A phenylalanine on a helix of the Chb operon repressor from Enterobacterales marked this binding site, beside a strip of isoleucines with polar residues along its edges. The binder was a 66-residue miniprotein with two helices joined by a loop. Nothing here was measured: structures and binding outcomes alike were computational predictions.

Target sequence: MTLSAKSQEYLTRATQRYYGKTPMQIINEIRINFAKKQLEMTNYSVTDIAFEAGYSSPSLFIKTFKKLTSFTPKSYRKKLTEFNQ

Starting binder, the first working design: MSEEEREREKMRKLMRELKNLVEFFEALHRRNPNAGYFDEEFLEKLERAREFVEEFEEEERELAAQ

Structure prediction before any mutation:
Amino acid sequence: MTLSAKSQEYLTRATQRYYGKTPMQIINEIRINFAKKQLEMTNYSVTDIAFEAGYSSPSLFIKTFKKLTSFTPKSYRKKLTEFNQ
Amino acid sequence: MSEEEREREKMRKLMRELKNLVEFFEALHRRNPNAGYFDEEFLEKLERAREFVEEFEEEERELAAQ
Repeated sequence: MTLSAKSQEYLTRATQRYYGKTPMQIINEIRINFAKKQLEMTNYSVTDIAFEAGYSSPSLFIKTFKKLTSFTPKSYRKKLTEFNQ
Repeated sequence: MSEEEREREKMRKLMRELKNLVEFFEALHRRNPNAGYFDEEFLEKLERAREFVEEFEEEERELAAQ
């Protein structure tokens, strides 16, 4: 183990105390949280929401959204409609 | 370039992406303060992320001064 490896591990531990998360986890949470609200509050297409949330492609957005929420964006929107009544 | 330097550069790129994302939503909020997706939870996440970016940048400046 080198000093550089310990330095990077140290930086990761120090910054995790603000969120308990890595930078990528924080990025994805912000993007997906925004997307959830757009799906609930608008009729914007999944494609438009993906780009508005900062994803480079709708496919990446859909994969990430499903990973974090257990739903595709389309099924999430459908579930909200059914649940909200 | 060593593997350690490569991993550190990857971290810098990720933190730059996070910074850009935070700035994007802060600017959008200023233009659209009544948009519903700027609720208290979302704005708190943005504030926490900005604090994280600022702490990382300060740590980077300190390491560079060594």

Owing to Glu4→Lys and Met11→Leu, both in the first helix, the predicted complex weakened. Glu4 had hydrogen-bonded to target Ser4, and Met11 had rested on target Pro23. This design could not be placed reliably, and neither change could be blamed alone.

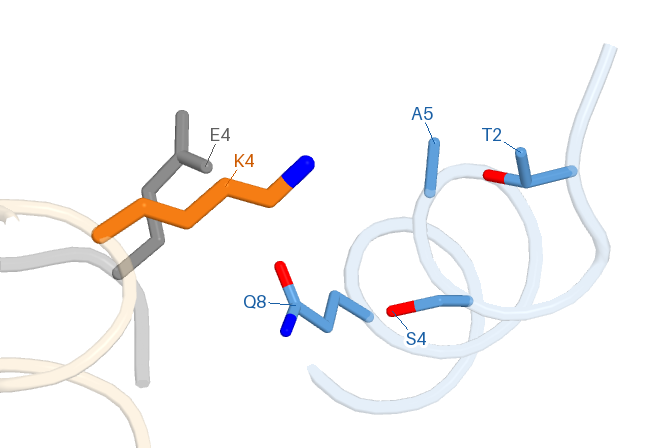
Glu4→Lys near target Ser4 and Gln8, with the old side chain gray, the new one orange and target residues blue. Throughout, dashed lines are the polar contacts of just the one model drawn; some don't hold up in repeat predictions, and the text doesn't count them.

When Leu14→Ser was introduced into the first helix, predicted binding improved greatly. Leucine had lain against target Pro23 and Met24, whereas serine met only Pro23, suggesting that bulk near Met24 was a liability. This became the working design.

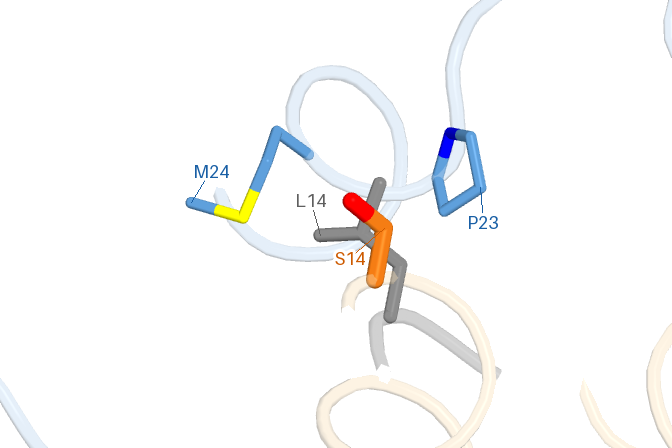
Leu14→Ser beside target Pro23 and Met24.

The modelled interface with Phe56→Ile, in the second helix, was likely worse than the working design's. Neither side chain made lasting contact with the target, so the contacts did not explain the loss.

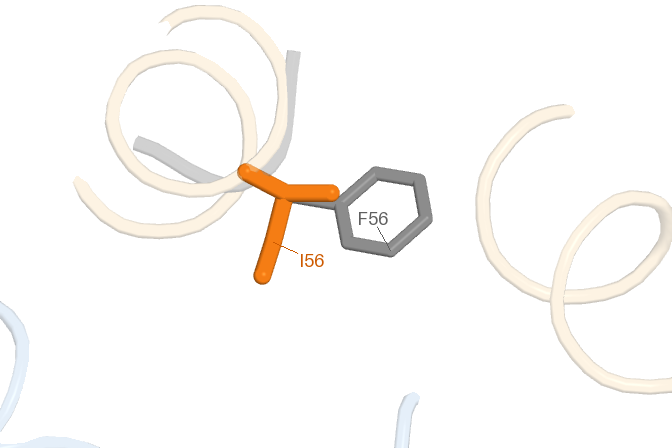
Phe56→Ile, with the old binder overlaid on the new pose and no target residue close enough to draw.

Relative to the working design, Asp39→Ser in the loop with Glu51→Gln in the second helix was predicted to bind worse. Asp39 had formed a salt bridge with target Lys37, which neutral serine only grazed. Position 51 stayed off the target, making the lost charge pair the likelier, though unproven, cause.

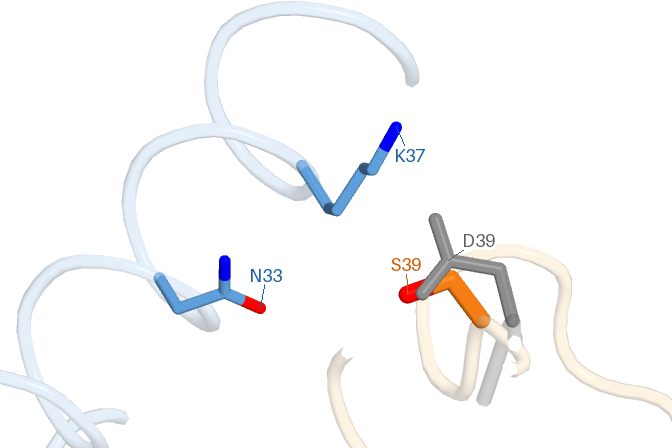
Asp39→Ser beside target Asn33 and Lys37.

Once Phe52→Ala was introduced into the second helix, the binder was predicted to be neither tighter nor weaker. The ring had covered target Ala14, Tyr18 and Ile26, while alanine just brushed target Ala14 and Arg17. That packing apparently added little, though the working design kept Phe52.

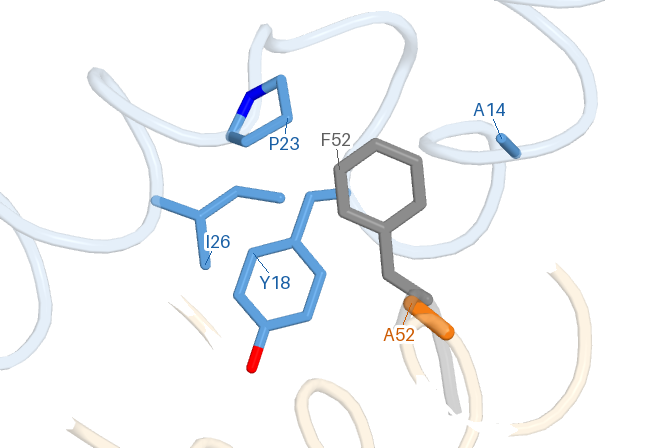
Phe52→Ala among target Ala14, Tyr18 and Ile26.

With Tyr37→Pro in the loop and Lys45→Glu in the second helix, the predicted complex strengthened. Proline kept tyrosine's contacts with target Phe34, Lys37 and Gln38. Lysine had simply leaned on target Asn33, but glutamate hydrogen-bonded to it and reached target Ile30. Binder Phe24 also gained target Glu52 and Gly54, and binder Phe25 gained target Ala53, while binder Phe42 left Asn33. The binder seemed better seated, though neither change could claim sole credit. Both were carried forward.

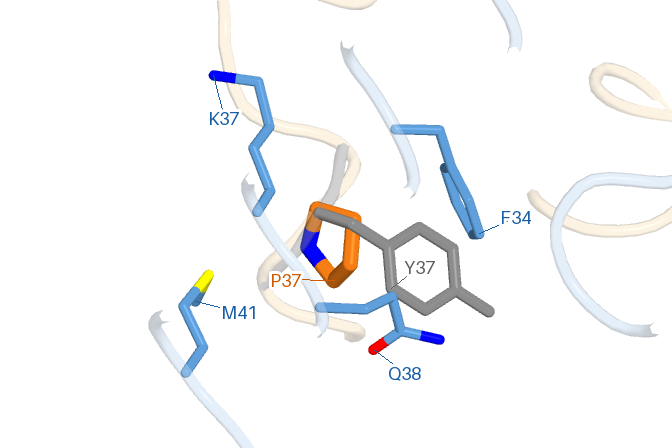
Tyr37→Pro, overlaid in the new pose, near target Phe34, Lys37 and Gln38.

When Glu45→Gln and Phe52→Trp were introduced, predicted binding held steady. Glutamine preserved the contact with target Ile30 and the hydrogen bond to Asn33, hinting that charge was dispensable there. Tryptophan spread over more surface and hydrogen-bonded to the backbone of target Ala14, while binder Phe24 lost target Glu52. Neither change was kept.

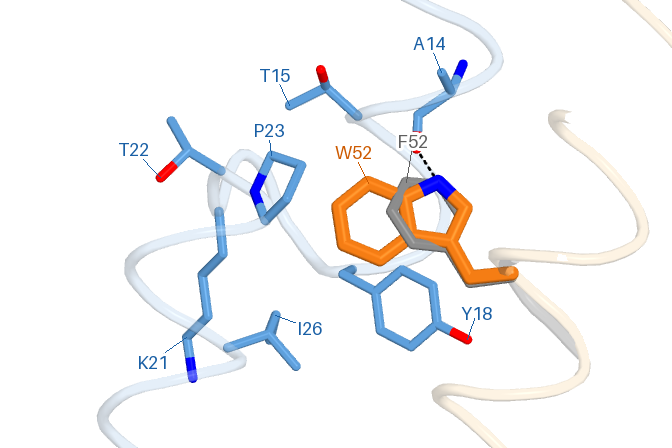
Phe52→Trp, overlaid in the new pose, among target Ala14, Tyr18, Pro23 and Ile26.

The computed interface with Ser14→Ala and Arg16→Gln, both in the first helix, likely equalled that of the working design, which stayed unchanged. Alanine sat on target Pro23 as serine had, and position 16 remained off the interface. Smallness at position 14 probably mattered more than the hydroxyl.

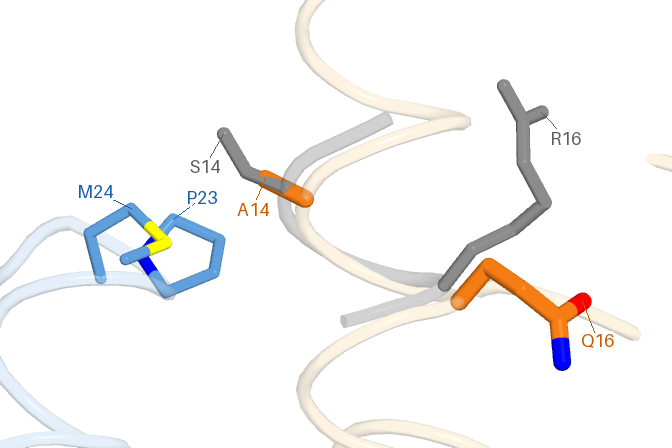
Ser14→Ala and Arg16→Gln, with target Pro23 and Met24.

Compared with the working design, Phe24→Pro was expected to bind far worse. The ring's contacts with target Glu52 and Gly54 vanished, and binder Phe25, Leu28 and Pro37 lost contacts too. Proline lacks the backbone amide hydrogen that a helix relies on, so it may also have distorted the first helix.

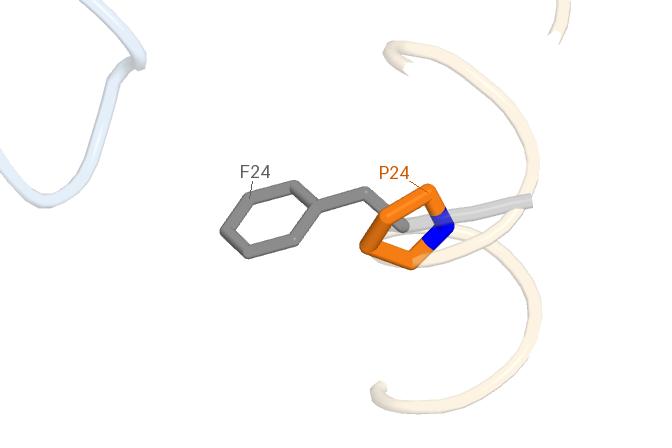
Phe24→Pro, overlaid in the new pose, with no target residue close enough to draw.

Once Phe38→Asn entered the loop, the predicted hold became much weaker. Phe38 had lain against target Phe34, an aromatic pairing that small, polar asparagine did not replace. Binder Phe24 and Leu28 also lost their partners, as though the ring had supported the whole patch.

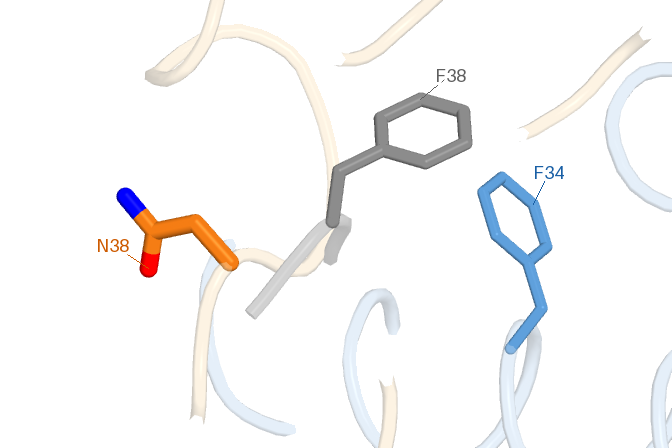
Phe38→Asn beside target Phe34.

Owing to Leu46→Ala in the second helix, the modelled complex weakened sharply. Leucine had only skimmed target Ile30, and losing so slight a contact hardly explained the result. It may have braced the binder's own core.

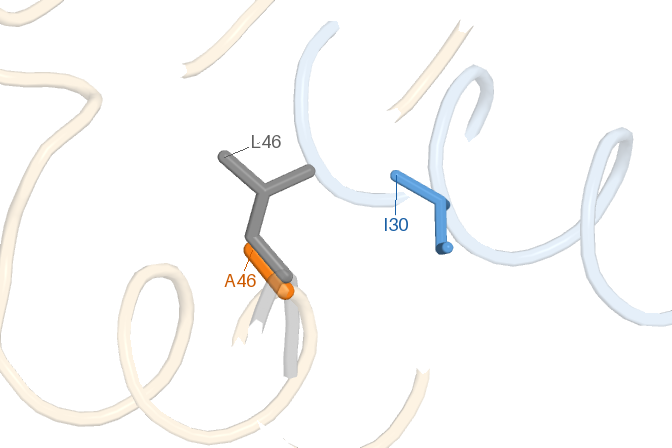
Leu46→Ala near target Ile30.

When Pro37→Gln and Phe42→Ile were introduced, predicted binding declined. Glutamine made only glancing contact with proline's former partners. In the second helix, Phe42 had spanned target Ile30, Phe34 and Lys37, but the shorter isoleucine reached only target Asn33. Binder Glu41 lost its salt bridge to Lys37, and binder Phe24 came away too. Either change could have been responsible.

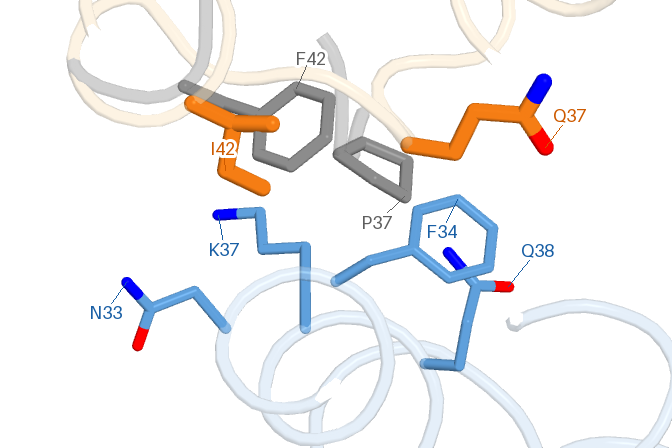
Pro37→Gln and Phe42→Ile, overlaid in the new pose, with target Asn33, Phe34, Lys37 and Gln38.

The predicted interface with Leu18→Tyr, in the first helix, was far worse than the working design's. Leucine had nestled against target Ile26 and Ile27, a natural aliphatic match. The larger, polar-tipped ring perhaps did not fit, but no reliable pose emerged to show it.

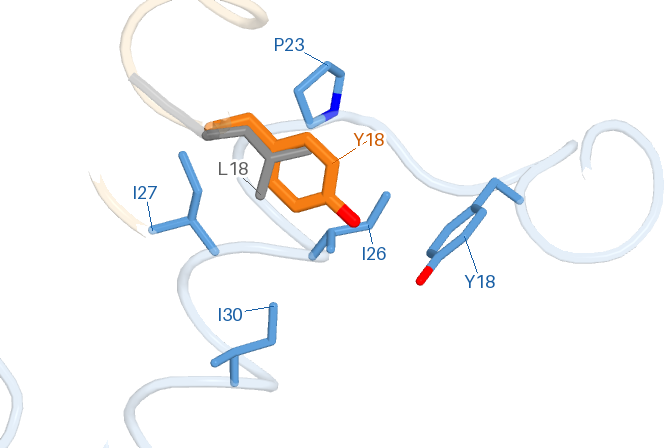
Leu18→Tyr, laid onto the earlier pose, near target Ile26, Ile27 and Ile30.

Relative to the working design, Ser14→Tyr with Glu45→Leu was predicted to bind worse. Tyrosine restored the contact with target Met24 that Leu14 had made. Leu45 lay across target Glu29, Ile30 and Asn33 but could not supply the hydrogen bond. Renewed bulk or lost polarity may have outweighed gains elsewhere, including a salt bridge from binder Glu55 to target Arg17.

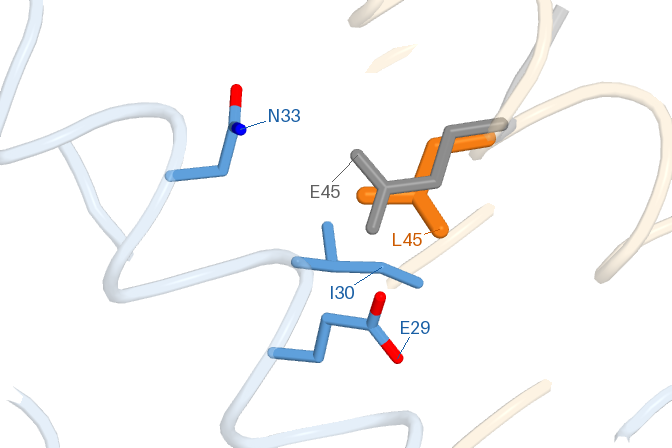
Glu45→Leu, overlaid in the new pose, beside target Glu29, Ile30 and Asn33.

Once Pro37→Ala was introduced, the modelled binder became neither tighter nor weaker. Alanine held target Phe34 and Gln38 while giving up Lys37, so the proline ring seemed inessential. Proline nevertheless stayed.

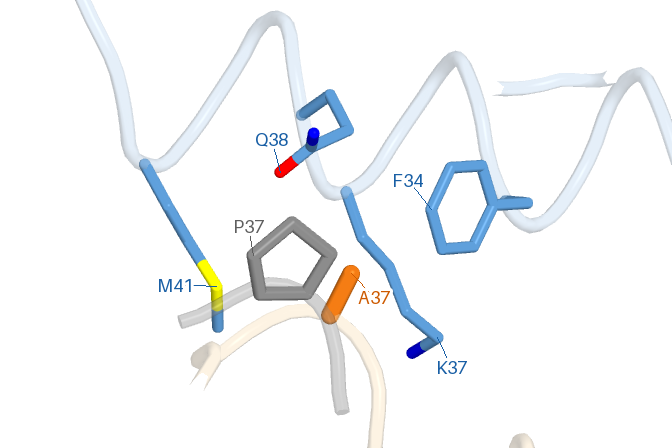
Pro37→Ala near target Phe34, Lys37 and Gln38.

With Phe25→Ile in the first helix, the predicted complex weakened greatly. The ring had bridged target Ile30, Phe34 and Ala53, whereas isoleucine scarcely reached the first two. The pose shifted and binder Phe24 lost its contacts, suggesting that hydrophobicity without the ring's reach was insufficient.

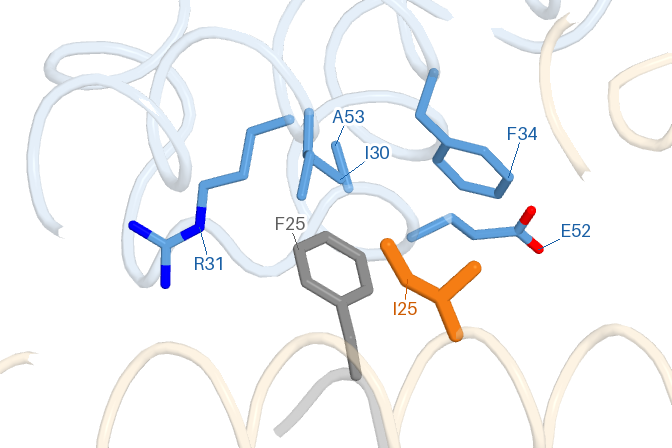
Phe25→Ile among target Ile30, Phe34 and Ala53.

When Leu28→Lys was introduced into the first helix, predicted binding improved. Lysine retained leucine's contact with target Phe34 and added a salt bridge to target Glu52. Its long hydrocarbon stem and charged tip plausibly suited this border between aromatic and acidic surface. The change joined the working design.

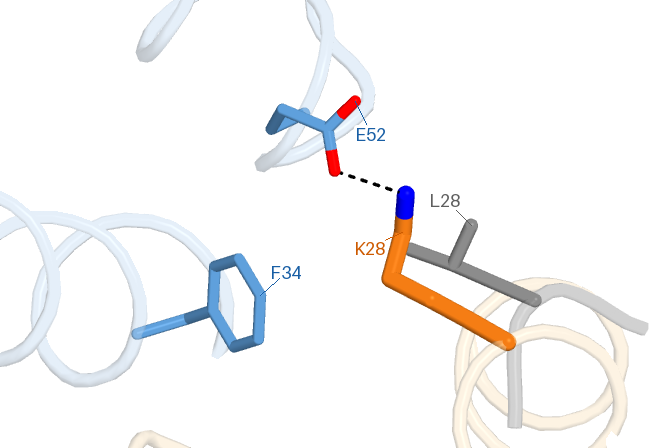
Leu28→Lys with target Phe34 and Glu52.

The computed interface with Glu55→Asp, in the second helix, was likely equal to the working design's. Glutamate had no persistent partner in that design, and aspartate only brushed target Leu11 and Ala14. Binder Arg48 picked up target Tyr18 without evident benefit, and Glu55 stayed.

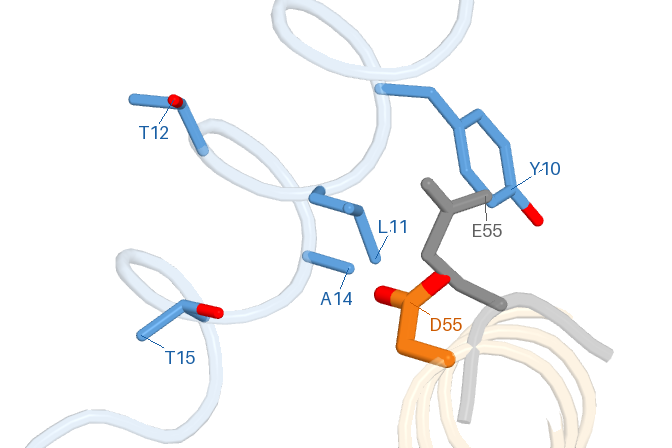
Glu55→Asp near target Leu11 and Ala14.

Against the working design, Glu17→Gln in the first helix was expected to bind about the same. Both side chains lightly touched target Met24 and Ile27, neither of which offered a charge to pair with. The change was not kept.

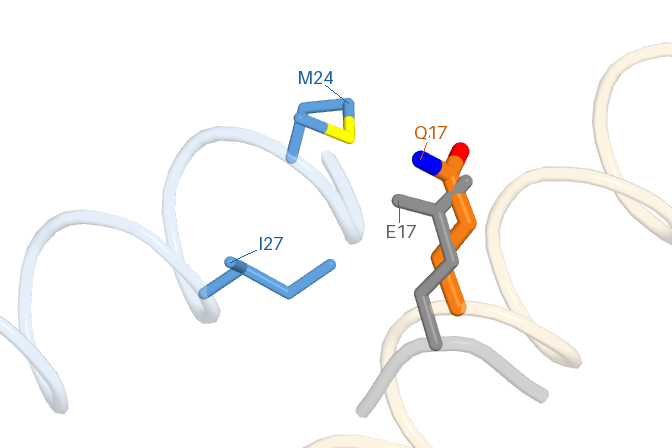
Glu17→Gln beside target Met24 and Ile27.

The best design overall carried Leu14→Ser, Leu28→Lys, Tyr37→Pro and Lys45→Glu. It was predicted to bind far better than the start, with a confidently modelled interface.

Final sequence: MSEEEREREKMRKSMRELKNLVEFFEAKHRRNPNAGPFDEEFLEELERAREFVEEFEEEERELAAQ

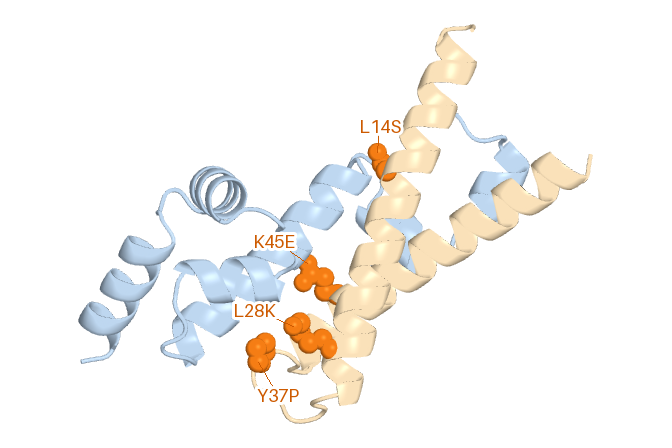
The whole final complex, with the target pale blue, the binder pale orange and side chains differing from the start as orange spheres.

The predictions favored a hydrophobic face over target Ile26, Ile27, Ile30 and Phe34. On the binder, that meant leucine at 18, phenylalanines at 24, 25, 38 and probably 42, and Leu46 in support. Leu21 shared this face but was never varied. Around it, they favored lysine at 28 for target Glu52, probably acidic residues at 39 and 41 for target Lys37, and probably a hydrogen-bonding side chain at 45 for target Asn33. Small residues suited binder position 14, proline or alanine served at 37, and positions 17, 52 and 55 tolerated the changes tried. The predictions argued against bulk at 14, tyrosine at 18, proline within the first helix, and trimming Leu46 or the rings around target Phe34. Extra contacts alone did not reliably improve predicted binding.